Replacing residues in a nanobody against a Sel1 repeat protein

The target is a Sel1 repeat family protein from Vibrio rotiferianus, and the binder is a 123-residue nanobody. All structures and binding outcomes here are computed, not measured in a laboratory.

Target sequence: MEIDDEQPMYCYQQSAKQGHAKAQNNLGNMHHTGKAVNKNDRKAIHLYEQSAPKGIFESQYNVGLLYFLGRGVAKDNLQAYVWIFVSRANGYHDNNRILEKFVKTLPMMN

Starting design: QVQLQESGGGLVQAGGSLRLSCTASGRTSFVNIMGWFRQAPGKDREFVAAIALYGDTTDNAGSVKGRFTISRDNAKNTVYLQMNSLKPEDTAVYYCAAFVLAIGGRLTAKPYWGQGTQVTVSS

The predicted pose of the binder on its target:
Amino acid sequence: MEIDDEQPMYCYQQSAKQGHAKAQNNLGNMHHTGKAVNKNDRKAIHLYEQSAPKGIFESQYNVGLLYFLGRGVAKDNLQAYVWIFVSRANGYHDNNRILEKFVKTLPMMN
Amino acid sequence: QVQLQESGGGLVQAGGSLRLSCTASGRTSFVNIMGWFRQAPGKDREFVAAIALYGDTTDNAGSVKGRFTISRDNAKNTVYLQMNSLKPEDTAVYYCAAFVLAIGGRLTAKPYWGQGTQVTVSS
Repeated sequence: MEIDDEQPMYCYQQSAKQGHAKAQNNLGNMHHTGKAVNKNDRKAIHLYEQSAPKGIFESQYNVGLLYFLGRGVAKDNLQAYVWIFVSRANGYHDNNRILEKFVKTLPMMN
Repeated sequence: QVQLQESGGGLVQAGGSLRLSCTASGRTSFVNIMGWFRQAPGKDREFVAAIALYGDTTDNAGSVKGRFTISRDNAKNTVYLQMNSLKPEDTAVYYCAAFVLAIGGRLTAKPYWGQGTQVTVSS
């Protein structure tokens, strides 16, 4: 069952609890932007990480972006790259060209 | 656990070509992306190219665009890096990487690395 992103916050919360990936992404967006709740990027990335493995390419991109910026999690350019690459592979159009900006060395590569 | 076996490195004159191979073994059905990184002496390890093991998505670093091509043979669990028009600045140890998506939908993004293969380009 898909949840329309015009539904009230309560409906997103109930659908996200049931594991509905689009609801998890939409609830993550609300926490990231702070439109209906206080801004909380730790909560946003937690919700995106529940949605991203289910193939929601917006969530995959958003996880990658938050790792790139170090928002809600410690900055991790390798995690950022992999999630954004996966989002592109699943059909997301990266207008910001973040993949082209990665020149990487990371001590955590193993 | 995923193991990576690299081959194809060596010594080549500037302007020449090499083809690197990387074969994955172990729990390969969970590998989603493979790629190549390189590290020159005294420098940080840098991205070279990556390929999704499904669909048509690839990515190349700007410095190798037009000269290096990444490709795959899924039946052999192998990716290739065709390196043409080689330059002395391409001299480095080249590392294969694999990224695993766990069963149950959780993407780890934790890479597995090969041991590396030396590429040396002489002028």

Numbering runs sequentially along each chain, without an antibody scheme. The starting design sits mainly on a helical stretch of the target. Binder Ile33 in CDR1 and Ala50, Ala52, Thr57 and Asp59 in CDR2 surround target Phe85. Asp59 also hydrogen-bonds to target Tyr81, which lies against framework Phe47. In CDR3, Phe99, Leu107, Ala109 and Pro111 together cover target Leu78, Val82 and Trp83.

Each round makes replacements in the baseline, the best binder design so far.

1. Problem: Is Phe99→Met a good or bad idea for binding? Solution: A bad idea; predicted binding drops. The CDR3 ring rests on target Leu78 and Val82, whereas the methionine variant cannot be placed reliably. Methionine is also hydrophobic, but its flexible chain may cover this patch less well than a flat ring. The baseline stays.

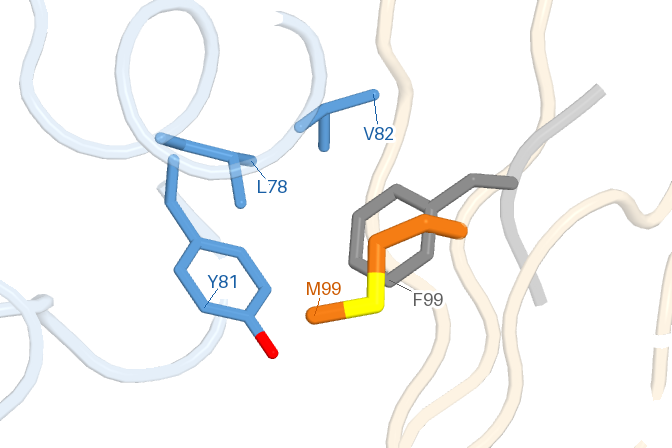
Phe99→Met beside target Leu78, Tyr81 and Val82, with the old side chain gray, the new one orange and target residues blue. Dashes in these pictures mark polar contacts in a single prediction; the description keeps to bonds found in a majority of the models.

2. Problem: Do Ala50→Glu and Thr58→Tyr damage the interface? Solution: Yes, binding is predicted to suffer. In CDR2, Ala50 sits against target Phe85 and Thr58 only grazes it. No dependable pose emerges for the variant, which is dropped. A charge beside that ring could be costly, though the two effects cannot be separated.

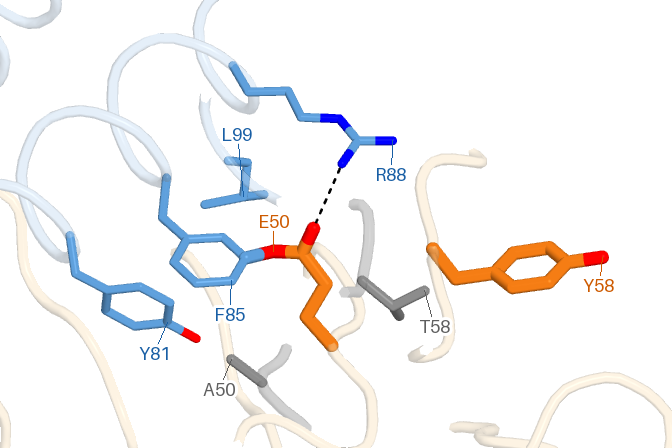
Ala50→Glu and Thr58→Tyr with target Tyr81, Phe85 and Arg88.

3. Problem: What happens to binding with Tyr54→Pro and Asp59→Ser? Solution: It weakens in the prediction, so the baseline stands. Binder Tyr54 originally contacts target Ala89, and Asp59 hydrogen-bonds to target Tyr81. The new contacts are uncertain. Proline might distort CDR2, or the loss of the carboxylate might be responsible.

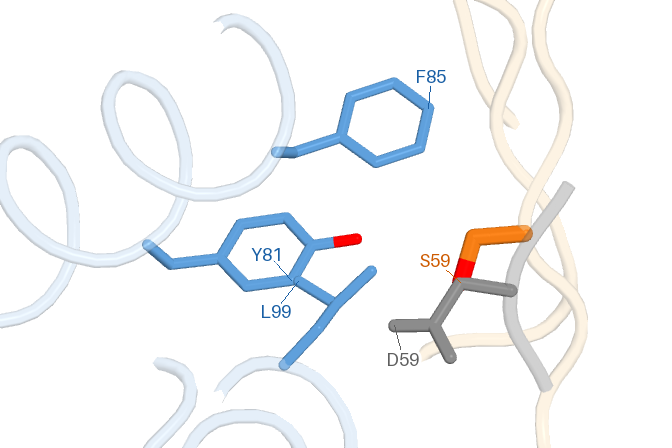
Asp59→Ser with target Tyr81, Phe85 and Leu99.

4. Problem: Suppose we introduce Ile51→Trp. How does binding respond? Solution: Predicted binding decreases, and isoleucine stays. Ile51 hardly reaches target Phe85, but both its CDR2 neighbours lie against that ring. A bulky indole may disturb their positions, although there is no trustworthy pose to confirm this.

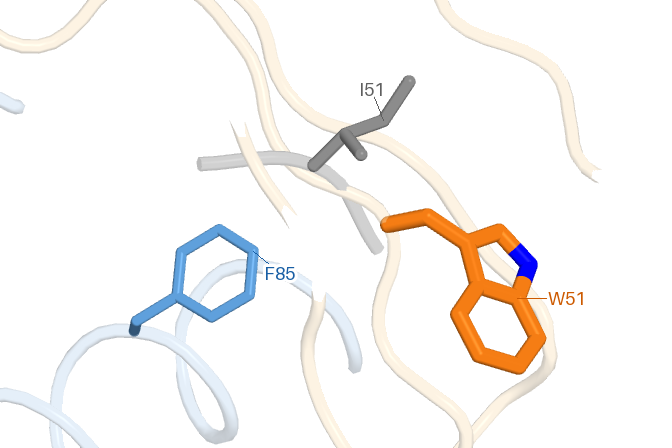
Ile51→Trp with target Phe85.

5. Problem: Do Arg106→Pro and Pro111→Ile loosen the binder's hold? Solution: No, the modelled hold is about the same. In CDR3, neither residue at 106 makes a lasting target contact, and isoleucine takes over proline's nonpolar contact with target Leu78. The pose shifts, bringing binder Phe37, Tyr95 and Phe99 against target Leu106, Met109 and Tyr81, respectively. These additions bring no clear advantage, and the baseline is kept.

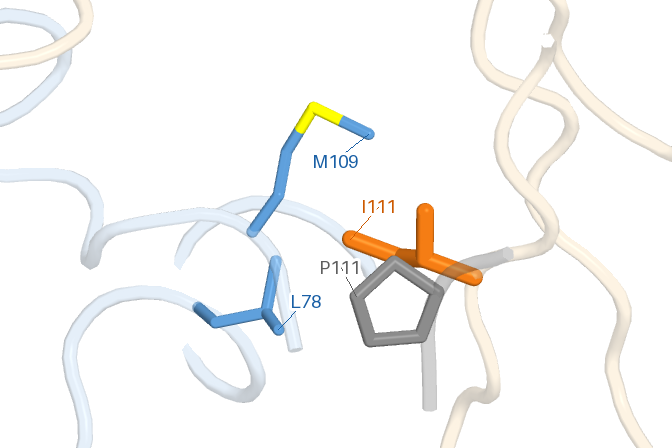
Pro111→Ile with target Leu78 and Met109.

6. Problem: Does Arg106→Lys reduce affinity? Solution: No, computed affinity seems steady. The positive charge is preserved, and neither side chain consistently engages the target. Elsewhere, binder Phe37 gains target Leu106 while binder Tyr54 loses target Ala89. The replacement is not adopted.

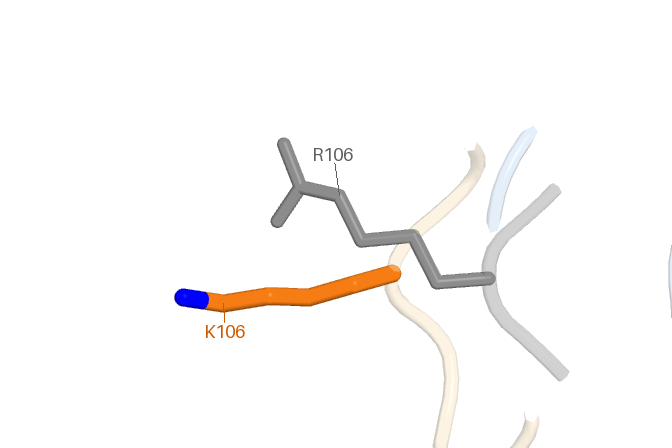
Arg106→Lys, with the old binder laid onto the new pose and no target residue close enough to draw.

7. Problem: Are Ile33→Tyr and Thr57→Trp a good or bad idea? Solution: A bad idea; modelled binding falls, and neither is kept. Binder Ile33 contacts target Phe85 and Val86, while binder Thr57 contacts target Phe85 and Ala89. Two large aromatics may overcrowd this area, but the variant's placement is unresolved and either could be at fault.

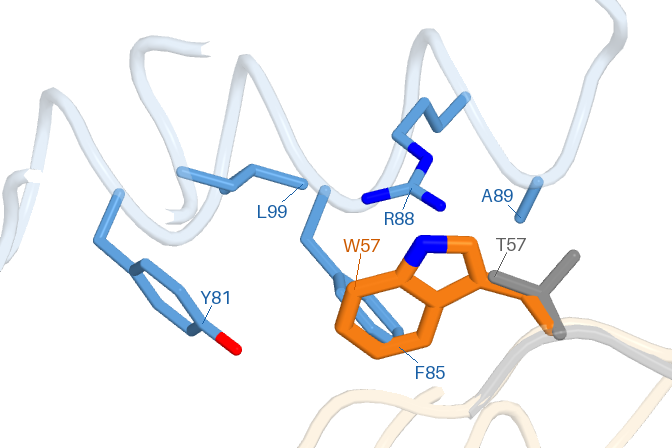
Thr57→Trp laid onto the earlier pose, with target Phe85, Arg88 and Ala89.

8. Problem: Would Ala50→Tyr with Leu107→Lys harm the interface? Solution: Yes, predicted binding suffers, and the pair is discarded. Binder Ala50 meets target Phe85, and CDR3 Leu107 meets target Trp83. With no reliable new pose, the reasons are conjecture: tyrosine may be too large for alanine's space, and lysine brings charge to a hydrophobic contact.

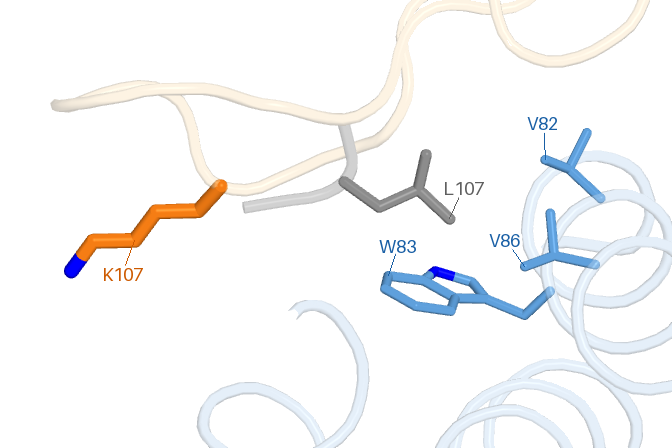
Leu107→Lys laid onto the earlier pose, with target Val82, Trp83 and Val86.

9. Problem: What happens if we go with Ile51→Tyr? Solution: Binding is expected to weaken, so the baseline remains. Isoleucine only brushes target Phe85, yet replacing it again leaves no convincing pose. Together with the tryptophan result, this suggests that CDR2 depends on isoleucine's shape for its own structure.

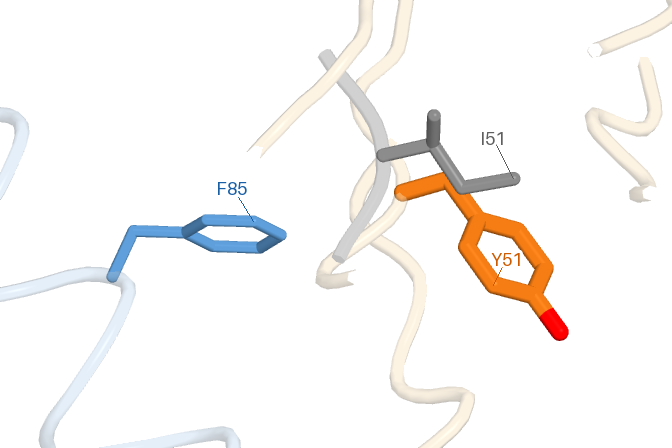
Ile51→Tyr with target Phe85.

10. Problem: If we introduce Pro111→Leu, what does binding do? Solution: Predicted binding stays put, as does the baseline. Leucine keeps the contact with target Leu78, as isoleucine does, so several nonpolar shapes seem acceptable. The pose shifts: binder Phe47 trades target Tyr81 for Val103, binder Phe99 and Leu101 gain target Tyr81 and Val82, respectively, and binder Tyr54 leaves target Ala89.

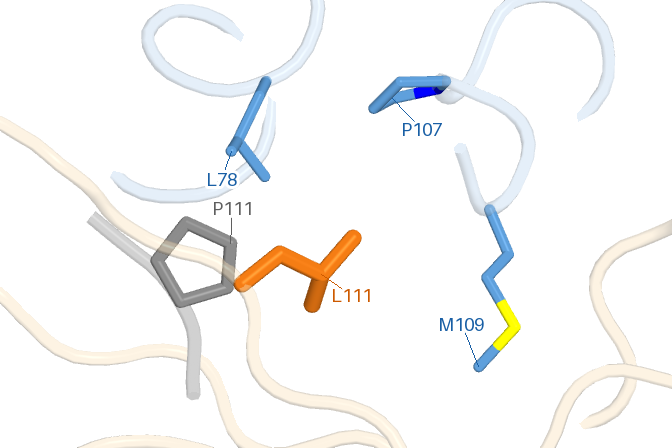
Pro111→Leu with target Leu78, Pro107 and Met109.

11. Problem: Do Phe30→Ser and Thr108→Leu reduce the hold on the target? Solution: No, the predicted hold becomes firmer, and both enter the baseline. CDR1 position 30 has no stable target contact before or after. In CDR3, Thr108 skims target Gln79, while the longer leucine also lightly reaches target Tyr67 and Trp83. Neighbouring Leu107 gains target Glu49. Extra nonpolar surface may help seat the loop, but neither replacement is tested alone.

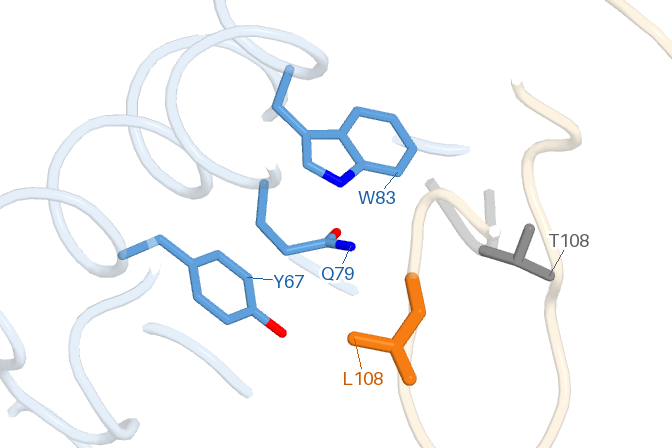
Thr108→Leu with target Tyr67, Gln79 and Trp83.

12. Problem: Do Gly105→Ser and Pro111→Ser lower affinity? Solution: Yes, computed affinity decreases, and both are rejected. CDR3 position 105 makes no persistent contact either way. Pro111 rests on target Leu78, whereas serine merely grazes target Leu78, Met109 and Asn110. Lost nonpolar packing would fit the tolerance for leucine and isoleucine, although the loop may also need glycine's flexibility.

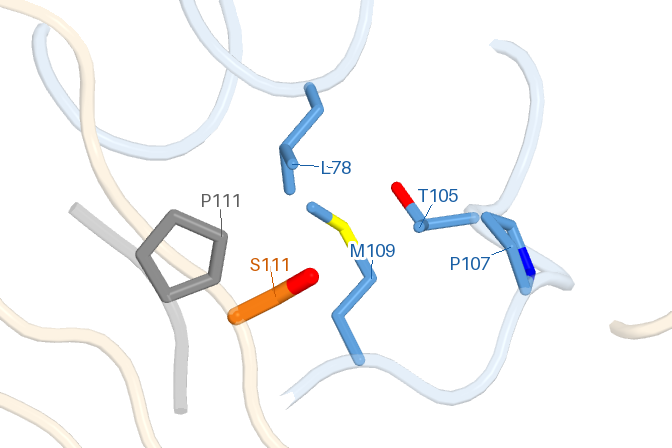
Pro111→Ser with target Leu78, Thr105, Pro107 and Met109.

13. Problem: Is Ala109→Tyr a good or bad idea? Solution: A good idea; predicted affinity rises, and tyrosine is carried forward. The baseline's CDR3 alanine touches target Val82 and makes a backbone hydrogen bond to target Gln79. Tyrosine lies against both, without that bond. Binder Leu101 and Ala102 gain target Val82 and Pro53, respectively. Broader coverage apparently outweighs the losses, which include binder Arg106's salt bridge to target Glu49 and binder Pro111's contact with target Leu78.

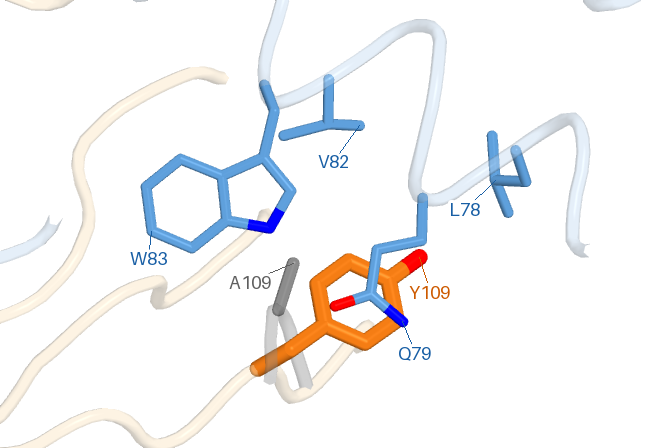
Ala109→Tyr with target Leu78, Gln79, Val82 and Trp83.

14. Problem: Do Asp59→Ser and Phe99→Ile damage the interface? Solution: Yes, predicted binding suffers greatly, so the baseline is unchanged. Serine keeps the hydrogen bond to target Tyr81 and the contact with target Phe85, but lacks aspartate's charge. Isoleucine retains target Val82 and loses Leu78. Losing the ring is a plausible cause, given the methionine result, but serine may share the blame.

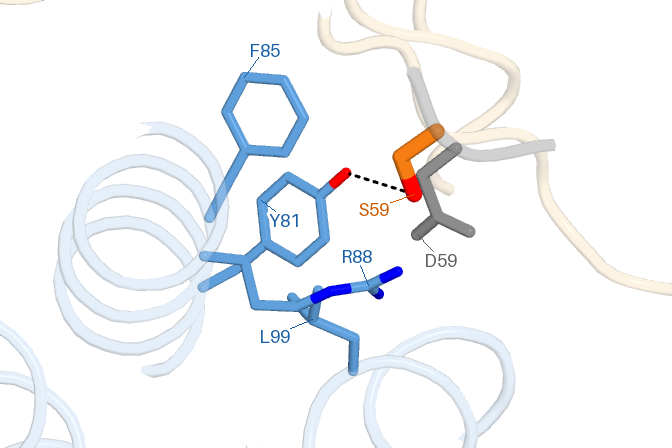
Asp59→Ser with target Tyr81, Phe85 and Arg88.

15. Problem: What happens to binding with Gly55→Ser? Solution: It improves in the model, giving a new baseline. This CDR2 glycine has no regular target partner, while serine just reaches target Ala89. Farther away, framework Phe37 and Asp44 gain target Met108 and Pro107, respectively, and binder Arg45 forms a backbone-to-backbone hydrogen bond with target Met108. Serine may restrain the loop and adjust how the binder sits; its own faint contact explains little.

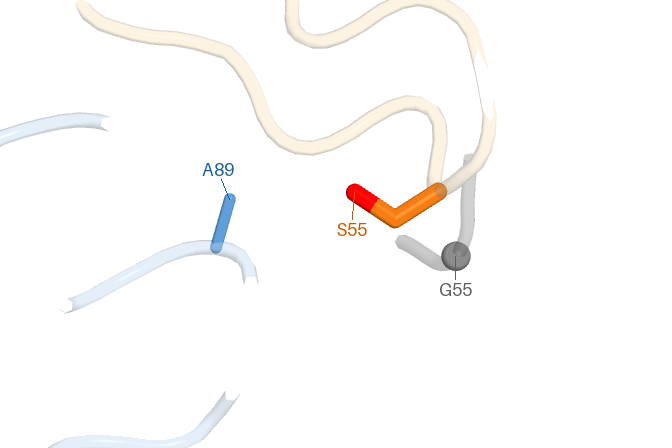
Gly55→Ser with target Ala89.

16. Problem: Suppose we introduce Ile51→Leu and Asp59→Val. What follows? Solution: Predicted binding decreases sharply, and neither is retained. Binder Ile51 still scarcely meets target Phe85. Binder Asp59 now forms salt bridges with target Arg88 and Lys104 alongside its bond to Tyr81, despite the like charge of target Glu100 nearby. Valine cannot supply those polar interactions, a likely cause, but the variant has no reliable pose and leucine may also disturb CDR2.

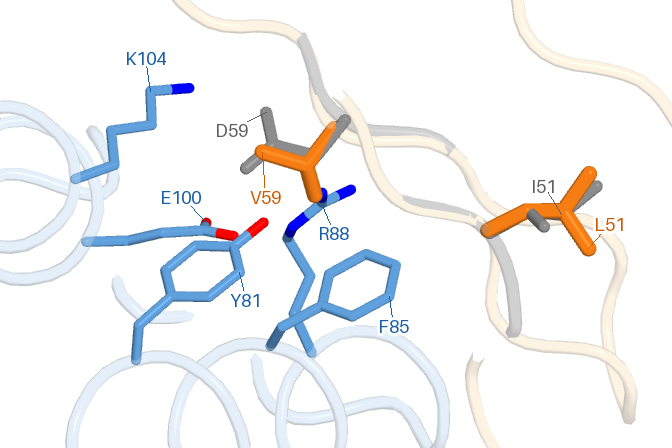
Asp59→Val and Ile51→Leu laid onto the earlier pose, with target Tyr81, Phe85, Arg88, Glu100 and Lys104.

17. Problem: Does Ile103→Pro weaken the binder's hold? Solution: Yes, the modelled hold is much reduced, so isoleucine stays. Neither residue has a settled target contact. Binder Leu101 loses target Val82, and binder Trp113 loses target Leu78 as binder Pro111 regains it. These changes hardly explain so large a drop; proline's constrained backbone may bend CDR3 unfavorably.

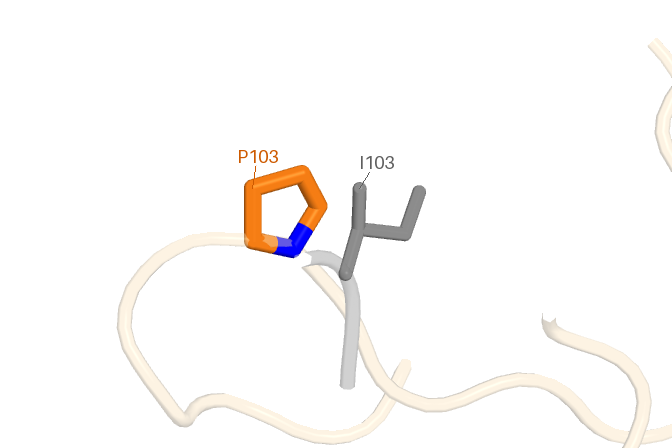
Ile103→Pro, with the old binder laid onto the new pose and no target residue near enough to show.

18. Problem: Does Phe99→Tyr reduce affinity? Solution: Yes, computed affinity falls steeply, and phenylalanine remains. Both rings contact target Leu78 and Val82, though binder Leu107 loses target Pro53. The local contacts leave the result unexplained. One possibility is that this snug, nonpolar site cannot accommodate an added hydroxyl.

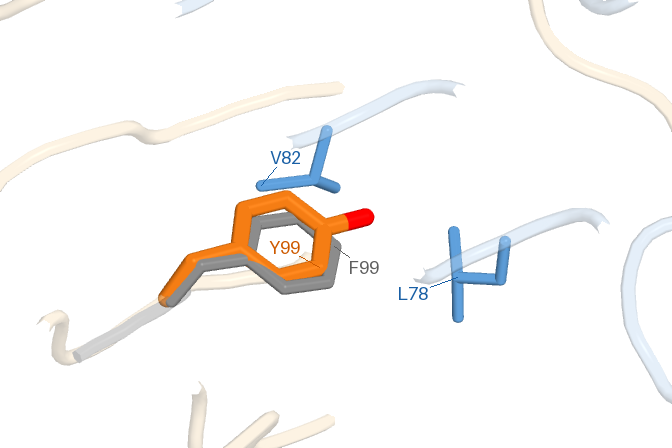
Phe99→Tyr with target Leu78 and Val82.

19. Problem: Are Ile33→Val and Leu101→Tyr a good or bad idea? Solution: A good idea; predicted affinity rises, and both are kept. In CDR1, the shorter valine holds target Phe85 but releases Val86. In CDR3, leucine's contacts with target Val82, Trp83 and Val86 give way to tyrosine's with Pro53 and Trp83, ring surfaces that suit an aromatic partner. Binder Leu107 leaves target Pro53 for Tyr48 and Val63, and its backbone hydrogen-bonds to target Tyr67. This rearrangement may outweigh the packing lost by binder Tyr109 on target Gln79 and binder Trp113 on target Leu78. Neither replacement can be credited alone.

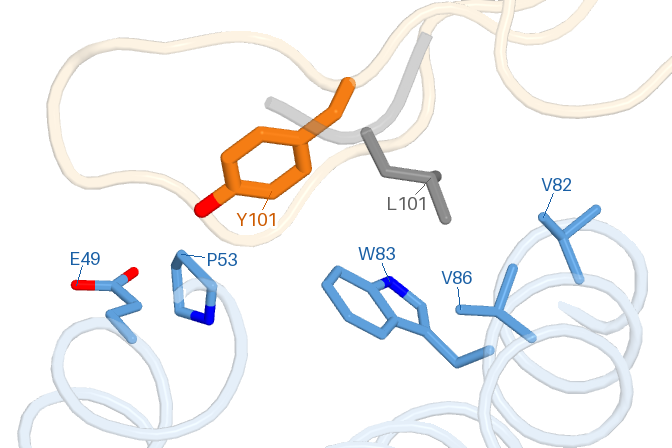
Leu101→Tyr with target Glu49, Pro53, Val82, Trp83 and Val86.

The best design overall comes from round 19 and is predicted to bind far better than the start, with a confidently modelled interface. It carries Phe30→Ser, Ile33→Val, Gly55→Ser, Leu101→Tyr, Thr108→Leu and Ala109→Tyr.

Final design: QVQLQESGGGLVQAGGSLRLSCTASGRTSSVNVMGWFRQAPGKDREFVAAIALYSDTTDNAGSVKGRFTISRDNAKNTVYLQMNSLKPEDTAVYYCAAFVYAIGGRLLYKPYWGQGTQVTVSS

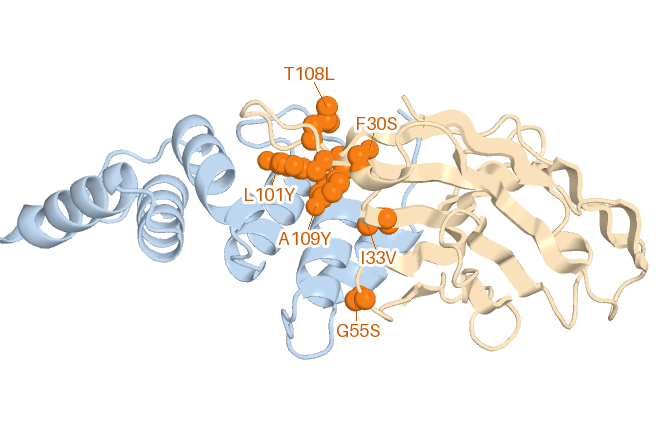
The whole final complex, with the target pale blue, the binder pale orange and side chains that differ from the start as orange spheres.

Against this target, the predictions favor compact side chains around target Phe85, supplied by binder Val33, Ala50, Ala52 and Thr57, with serine nearby at 55. They favor keeping aspartate at binder position 59, which in the final model hydrogen-bonds to target Tyr81 and forms salt bridges with target Arg88, Arg97 and Lys104, although it is never replaced alone. Framework Phe37, Asp44, Arg45, Phe47 and Trp113 hold the target's C-terminal tail.

In CDR3, the predictions favor phenylalanine at 99 over target Leu78 and Val82, tyrosine at 109 over target Val82, Trp83 and Val86, and a nonpolar residue at 111. Binder Leu107 supplies a hydrophobic side chain among target Ile45, Tyr48, Val63 and Trp83. Binder Tyr101 and Leu108 are also favored, each as part of a pair.

The clearest things to avoid in the binder are methionine or tyrosine at 99, aromatics at 51 and proline at 103; the last two positions matter despite little or no target contact. Paired replacements also argue, less directly, against bulk or new charge around target Phe85, and against isoleucine at binder position 99, lysine at 107 and serine at 111.